# Tuning a minibinder against a GNAT acetyltransferase

The target was a GNAT family N-acetyltransferase from Eubacteriales. The site lay along one of its helices and the neighboring N-terminal strand, which a 79-residue minibinder faced with its own first helix and last strand.

Target sequence: MEIRQLNMQNEKEIMEIIKDAFAVDPWYDNWDDEEIFHLYILDVIGNVNSLALGLYEGNELVGVSLGRLKHWFNGTEYCIDDFCIRSSCQGKGAGSLFLKMLRVYGRRKNYKKITLRTKRTASAYEFYKKNGFREIEEDVFFSMECNI

Starting binder: RIVYFDATINSDDEDDEFEVIYLMMELMTAQMEAEGESELTAIVTITANDPDGDETIRVWRLTIRRDDDGELTIRVRRL

A model of the two together, with the target as the first chain:
């Protein structure tokens, strides 16, 4: 397996993996509107500070880490927006291996840390803890509805 | 160049094997920094002891390379 950088030339492959990984239980994400999905891909990988990384088995894209660099005063952080493995490759340790490769990648790029968000009730919560992520308890995430 | 690592684990859990792979990659990056190397390949032999007494041997090839533009390639392959 190999890590490679992704860009908009990989949009179709990225969309396929995201639909495959999140269209089922427990997420049931609906990406049937391809125009909205294209805009989403642009939002996550089309920015000057975007860092999109693919896990490859030969020439096949089997996983993605789609994120942003945050150049903070005390170091650069890699903030992951989406992390997923193709469903056919799940349960074979590919996700754990990819996170370990990303940790080395971040060290070699001199990133201070890698961050992400997940639900505490999701199966991914234990997966990230097992792979060296520590829960940040001192921070909260707020939202405010605009259309209600 | 190629370096050789041997490790033994008392588990059949793939996550324990991947933790060894991670530690070897950390050693590779430290060596590349210390010696100013742009590429390093490691052959890692892992002996896994099953609680039932079975022994499994797995060999991995790890490659870390930085090109002239600073682009980083990381490859992990089971042999």
């Amino acid at each position: 397996m190999e890590i490679r950088q992704l860009n908009m030339q990989n949009e179709k492959e990225i969309m396929e993996i995201i639909k495959d990984a999140f269209a089922v239980d427990p997420w049931y994400d609906n990406w049937d509107d391809e125009e909205i999905f294209h805009l989403y891909i642009l939002d996550v990988i089309g920015n000057v500070n975007s860092l999109a990384l693919g896990l490859y088995e030969g020439n096949e894209l089997v996983g993605v880490s789609l994120g942003r660099l945050k150049h903070w005063f005390n170091g650069t952080e890699y903030c992951i927006d989406d992390f997923c493995i193709r469903s056919s490759c799940q349960g074979k340790g590919a996700g754990s291996l990819f996170l370990k490769m990303l940790r080395v990648y971040g060290r070699r790029k001199n990133y201070k840390k890698i961050t992400l968000r997940t639900k505490r009730t999701a199966s991914a919560y234990e997966f990230y803890k097992k792979n060296g992520f520590r829960e940040i308890e001192e921070d909260v995430f707020f939202s405010m509805e605009c259309n209600i | 160049r190629i370096v050789y690592f041997d490790a033994t684990i008392n588990s059949d859990d793939e996550d324990d094997e991947f933790e060894v792979i991670y530690l070897m990659m950390e050693l590779m990056t430290a060596q590349m920094e210390a010696e100013g190397e742009s590429e390093l390949t490691a052959i890692v032999t892992i002996t896994a002891n099953d609680p039932d007494g079975d022994e499994t041997i797995r060999v991995w090839r790890l490659t870390i390379r930085r090109d002239d533009d600073g682009e980083l390639t990381i490859r992990v392959r089971r042999l």

All structures and binding effects here are computed estimates, not measurements. Each round made one or two swaps in the baseline, the best binder up to that point.

## Round 1: D15W

The binder's D15, on helix 1, rested against the target's K130 and formed a salt bridge with it. D15W was predicted to leave binding about the same, so the baseline stayed. The variant could not be placed reliably, leaving the tryptophan's role unknown.

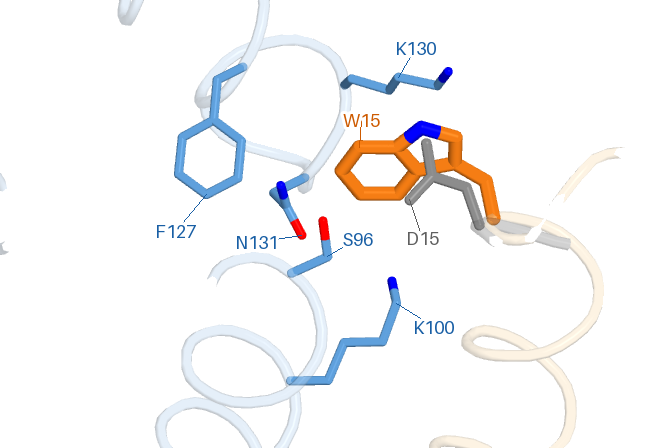
D15W near the target's K100 and K130, with the old side chain gray, the new one orange and target residues blue. Only one of the repeated predictions is pictured each time, with dashes for its possible hydrogen bonds; the text counts only contacts that most of the models share.

## Round 2: I64V/L72P

I64, on strand 3, grazed the target's V104, while L72, on strand 4, lay against the target's Y105, R108 and K109. The pair was predicted to diminish binding and was dropped. No dependable pose emerged. Proline lacks a backbone NH and often disrupts strands, but the smaller valine may also have contributed.

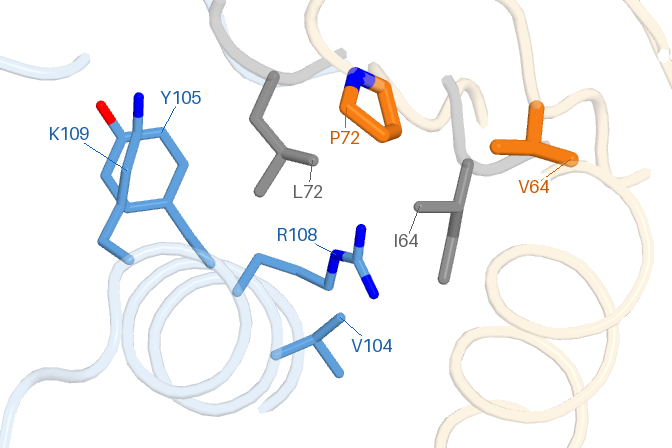
I64V/L72P with the target's V104, Y105, R108 and K109.

## Round 3: M25I/W60M

M25, on helix 1, nestled among the target's K100, M101 and V104; W60, on strand 3, had no lasting target contact. A predicted drop in binding ruled out these swaps. The placement was uncertain. Branched isoleucine may fit less well than flexible methionine, or losing tryptophan may have loosened the binder's fold.

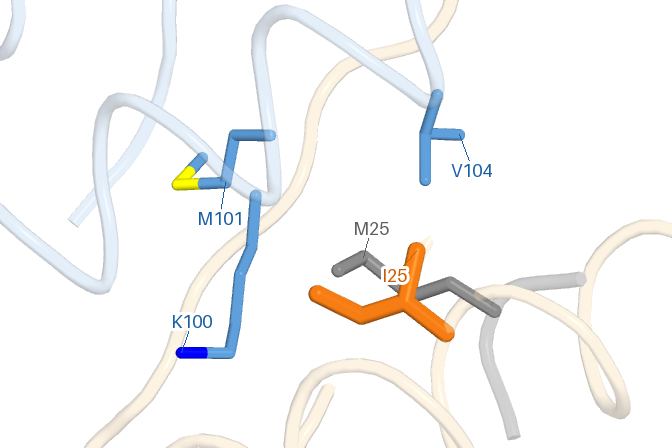
M25I beside the target's K100, M101 and V104.

## Round 4: F18Y/Y22M

On helix 1, F18 covered the target's G93, L97 and K100. Y22 leaned on the target's K100, R103 and V104, hydrogen-bonding to R103. Together the swaps were predicted to diminish binding, and neither was kept. The pose was unresolved, though methionine's inability to replace that hydrogen bond is one possible cause.

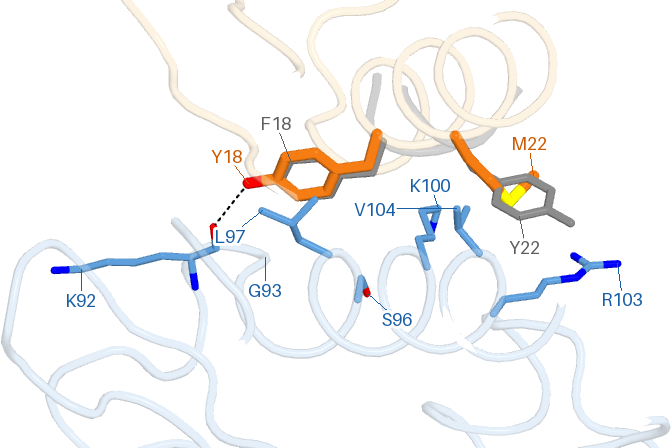
F18Y/Y22M near the target's L97, K100, R103 and V104.

## Round 5: E26Q/T29V

Farther along helix 1, E26 formed a salt bridge with the target's R107, and T29 touched the target's R108. This pair was predicted to boost binding and became the baseline.

Q26 made a backbone-mediated hydrogen bond with R107, and V29 contacted both arginines, plausibly suiting their greasy stems. The binder's E33 took up a salt bridge to R107, and its E37 gained a backbone hydrogen bond with R108, although packing on the target's K100 and K130 thinned. Neither swap can claim the gain alone.

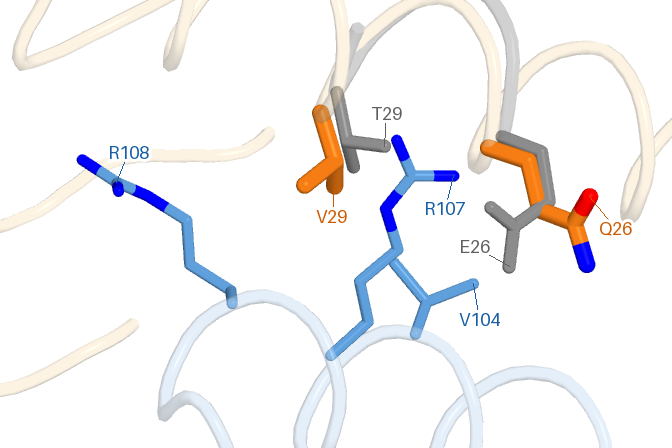
E26Q/T29V with the target's V104, R107 and R108.

## Round 6: E71Y

E71, on strand 4, only brushed the target's Q5. Tyrosine here was predicted to diminish binding sharply and was discarded. With no trustworthy pose, the contacts offered little explanation, though losing an acid near a basic surface could have mattered.

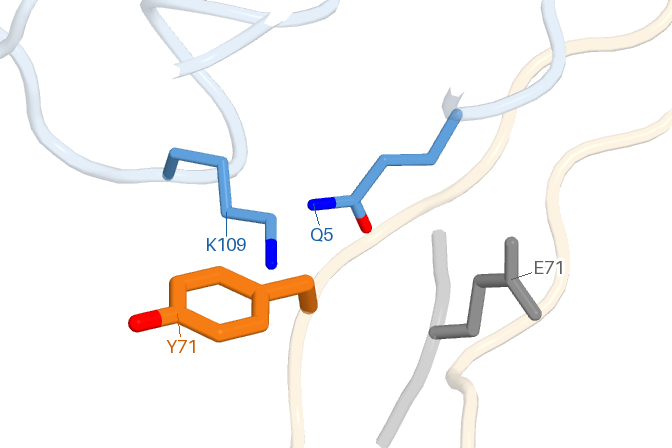
E71Y overlaid on the earlier pose, near the target's Q5 and K109.

## Round 7: E14D/E33K

On helix 1, E14 skimmed the target's K92, and E33 paired with the target's R107. The combination was predicted to diminish binding greatly, so the baseline held. Its position on the target was unclear. Lysine facing arginine suggests repulsion, but the shorter acid at 14 was not tested separately.

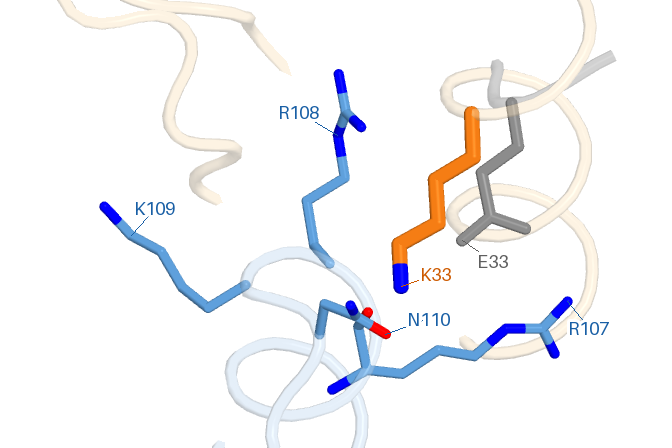
E33K overlaid on the earlier pose, near the target's R107 and R108.

## Round 8: F18K

The binder's F18 still sat over the target's G93, L97 and K100. F18K brought a steep fall in predicted binding and was rejected. No convincing complex formed in the prediction, probably because a positive charge replaced a ring on a partly nonpolar patch beside a lysine.

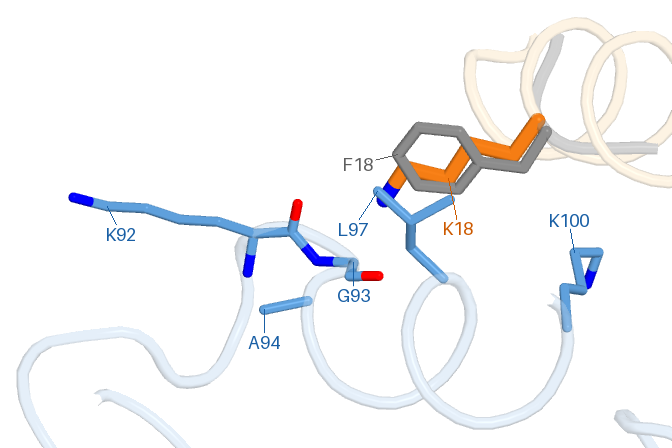
F18K overlaid on the earlier pose, with the target's G93, L97 and K100.

## Round 9: E33L

The binder's E33 held its salt bridge to the target's R107. Leucine was predicted to diminish binding and was not adopted. L33 found no stable partner, and the binder's Q26 and V29 lost interactions with R107. Despite some new packing elsewhere, removing the acid seemed to loosen this end of the helix.

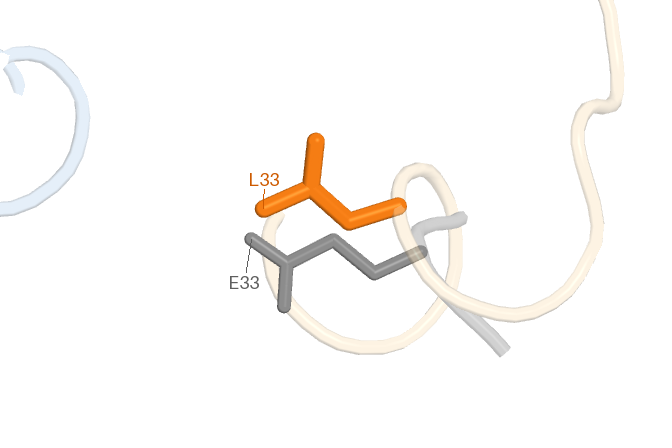
E33L, with the old binder overlaid on the new pose and no target residue close enough to draw.

## Round 10: F18Y/Y22E

The binder's F18 lay on the target's G93, L97 and K100, while Y22 contacted the target's K100, R103 and V104, with a hydrogen bond to R103. The swaps were predicted to boost binding, and both carried forward.

Y18 kept the ring's contacts. E22 still touched K100 and R103 and now formed a salt bridge with R103. The binder's Q26 reached V104, while its E19 let go of K100 and its E37 lost the bond to R108. Since round 4 also included F18Y, the acid at 22 is the likelier contributor, although the baselines differed.

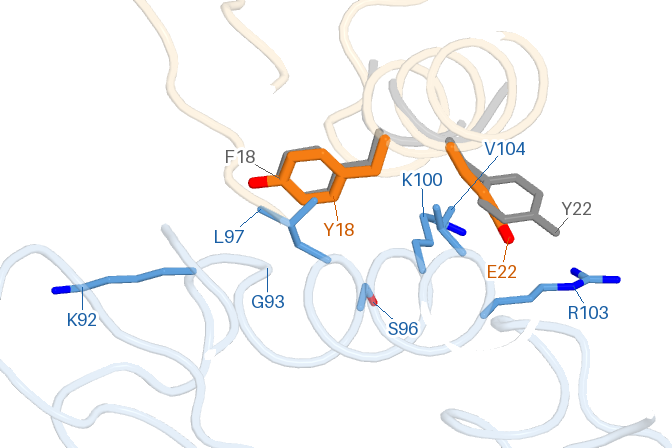
F18Y/Y22E with the target's G93, L97, K100 and R103.

## Round 11: E33D

The binder's E33 remained paired with the target's R107. Shortening it to aspartate was predicted to diminish binding, so glutamate stayed. D33 bridged to the target's R108 instead, and the binder's M32, E37 and R66 also engaged that arginine. Charge alone apparently was not enough; glutamate's reach or greater helix preference may have mattered.

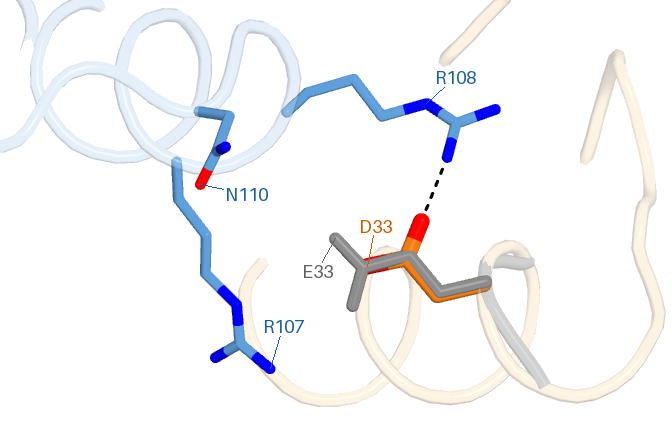
E33D beside the target's R107, R108 and N110.

## Round 12: R77E

R77, on strand 4, made no persistent contact with the target. Predicted binding got a boost from R77E, which joined the baseline. E77 had no regular partner either, so direct contacts did not explain the gain. A more negative binder may simply suit this basic site.

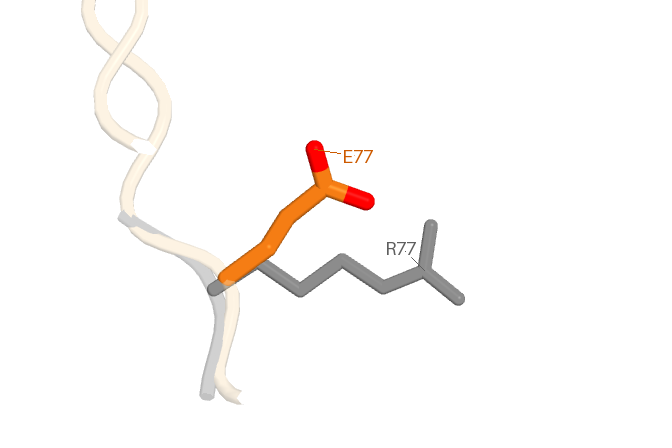
R77E, with no target residue near enough to draw.

## Round 13: E37L/R75F

E37, in a loop, lightly touched the target's R108; R75, on strand 4, lay against the target's E2 in a salt bridge. These swaps were predicted to diminish binding severely and were set aside. The pose was unreliable. Both replaced a charge near an opposite charge with a nonpolar group, and either could have been responsible.

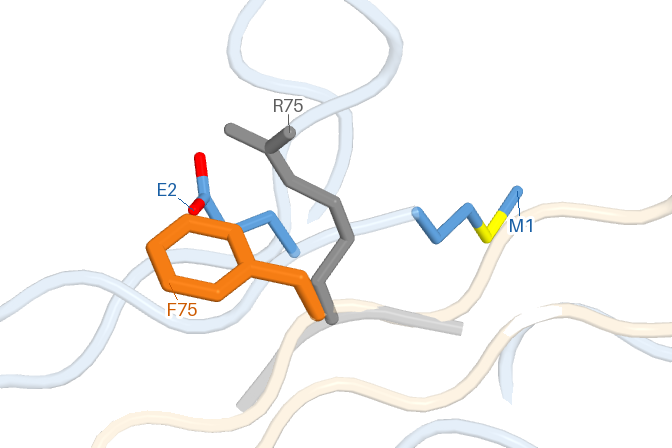
R75F overlaid on the earlier pose, beside the target's M1 and E2.

## Round 14: Q26K

The binder's Q26 contacted the target's V104 and R107, hydrogen-bonding to the latter. Lysine was predicted to diminish binding heavily, and the baseline stood. The variant had no settled placement, but a positive charge between the target's R103 and R107 would probably be repelled.

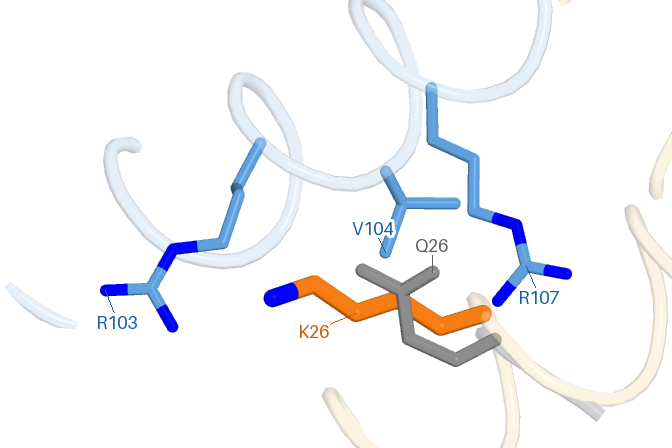
Q26K overlaid on the earlier pose, with the target's R103, V104 and R107.

## Round 15: R66E

R66, on strand 3, sat near the like charges of the target's R108 and K109. Reversing its charge was predicted to boost binding, giving a new baseline. E66 formed salt bridges with both, apparently turning repulsion into attraction. The gain came even though the binder's R75 lost its bridge to the target's E2.

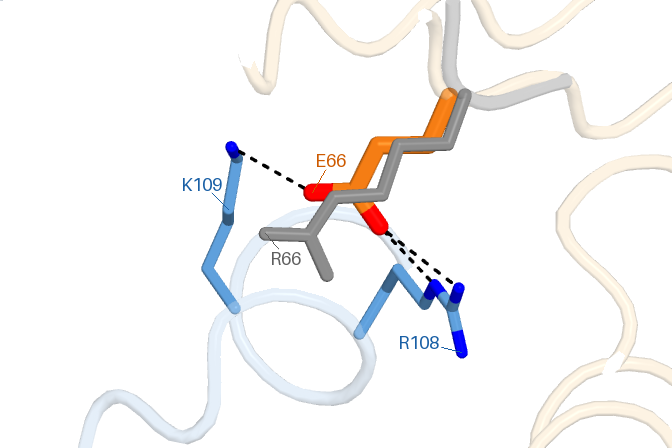
R66E beside the target's R108 and K109.

## Round 16: E22D/M25F

The binder's E22 touched the target's K100 and bridged to R103, while M25 rested on the target's M101 and V104. The pair was predicted to diminish binding substantially and went no further.

D22 preserved the acid's contacts, but F25 touched only V104, and the binder's Q26 and V29 lost packing on V104 and R108, respectively. Salt bridges regained elsewhere did not compensate. The rigid ring may have fitted poorly, though aspartate could also have weakened the helix.

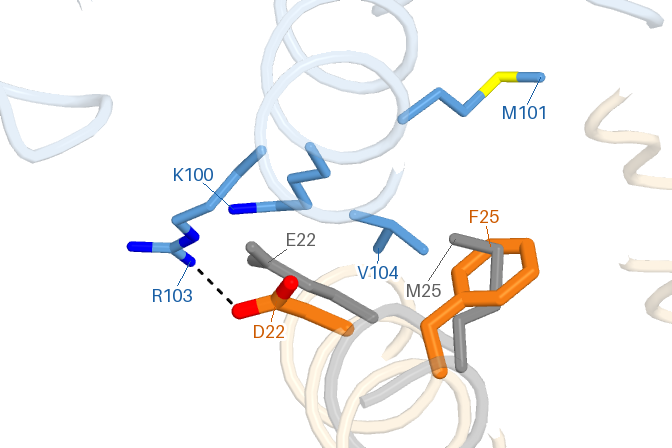
E22D/M25F with the target's K100, M101, R103 and V104.

## Round 17: M32F/L72F

M32, on helix 1, grazed the target's R108, and L72, on strand 4, lay against the target's Y105, R108 and K109. A large loss of predicted binding left the baseline unchanged.

Both rings kept their predecessors' partners and some contacts appeared elsewhere, but the binder's Y18 lost the target's L97, E37 its bond to R108, and E66 its bridge to K109. Extra bulk may have shifted the binder.

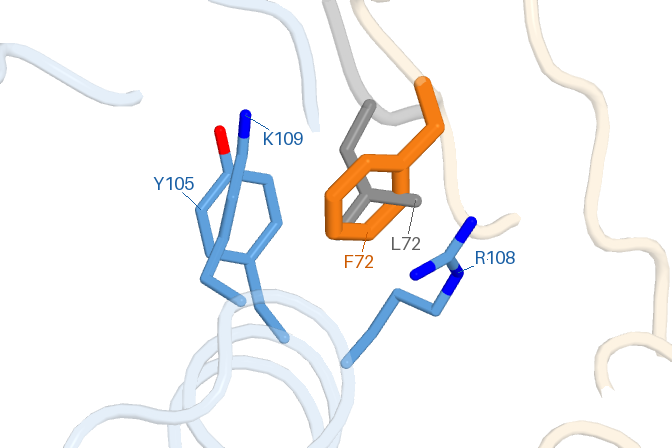
L72F against the target's Y105, R108 and K109.

## What this target wants

The best design came from round 15 and carried F18Y/Y22E/E26Q/T29V/R66E/R77E. It was predicted to bind far better than the start, with a confidently modelled interface.

Final binder: RIVYFDATINSDDEDDEYEVIELMMQLMVAQMEAEGESELTAIVTITANDPDGDETIRVWRLTIREDDDGELTIRVERL

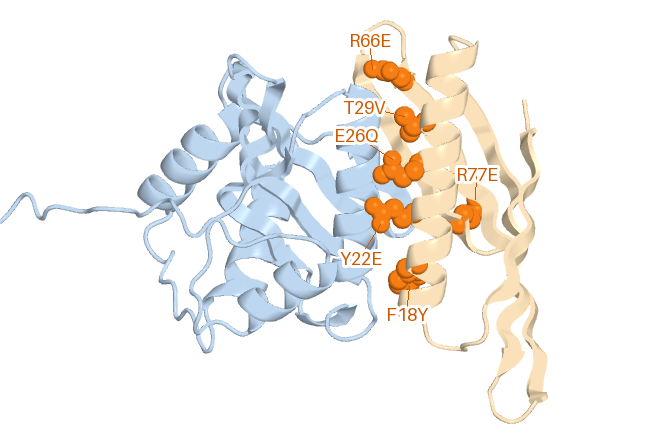
The final complex, with the target pale blue, the binder pale orange and changed side chains as orange spheres.

The predictions favored a nonpolar center edged with acids. On the binder's helix, that meant an aromatic ring at 18 over the target's G93, L97 and K100, and methionine at 25 on the target's M101 and V104. Glutamine at 26 and valine at 29, introduced together, met the target's R107.

On the binder's last strand, I74 and V76 made backbone hydrogen bonds with the target's I3 and M1 while covering M101; neither was varied. L72 lay on the target's Y105, R108 and K109.

Glutamate suited binder position 22, facing the target's R103, and position 66, facing R108 and K109. It was also favored at 33 and 77, despite neither having a steady contact in the final model, and over tyrosine at 71.

The predictions argued most clearly against lysine at 18 or 26, and against leucine or aspartate at 33. Proline at 72 and phenylalanine at 25, 32, 72 or 75 also looked risky, though each was tested only alongside another swap.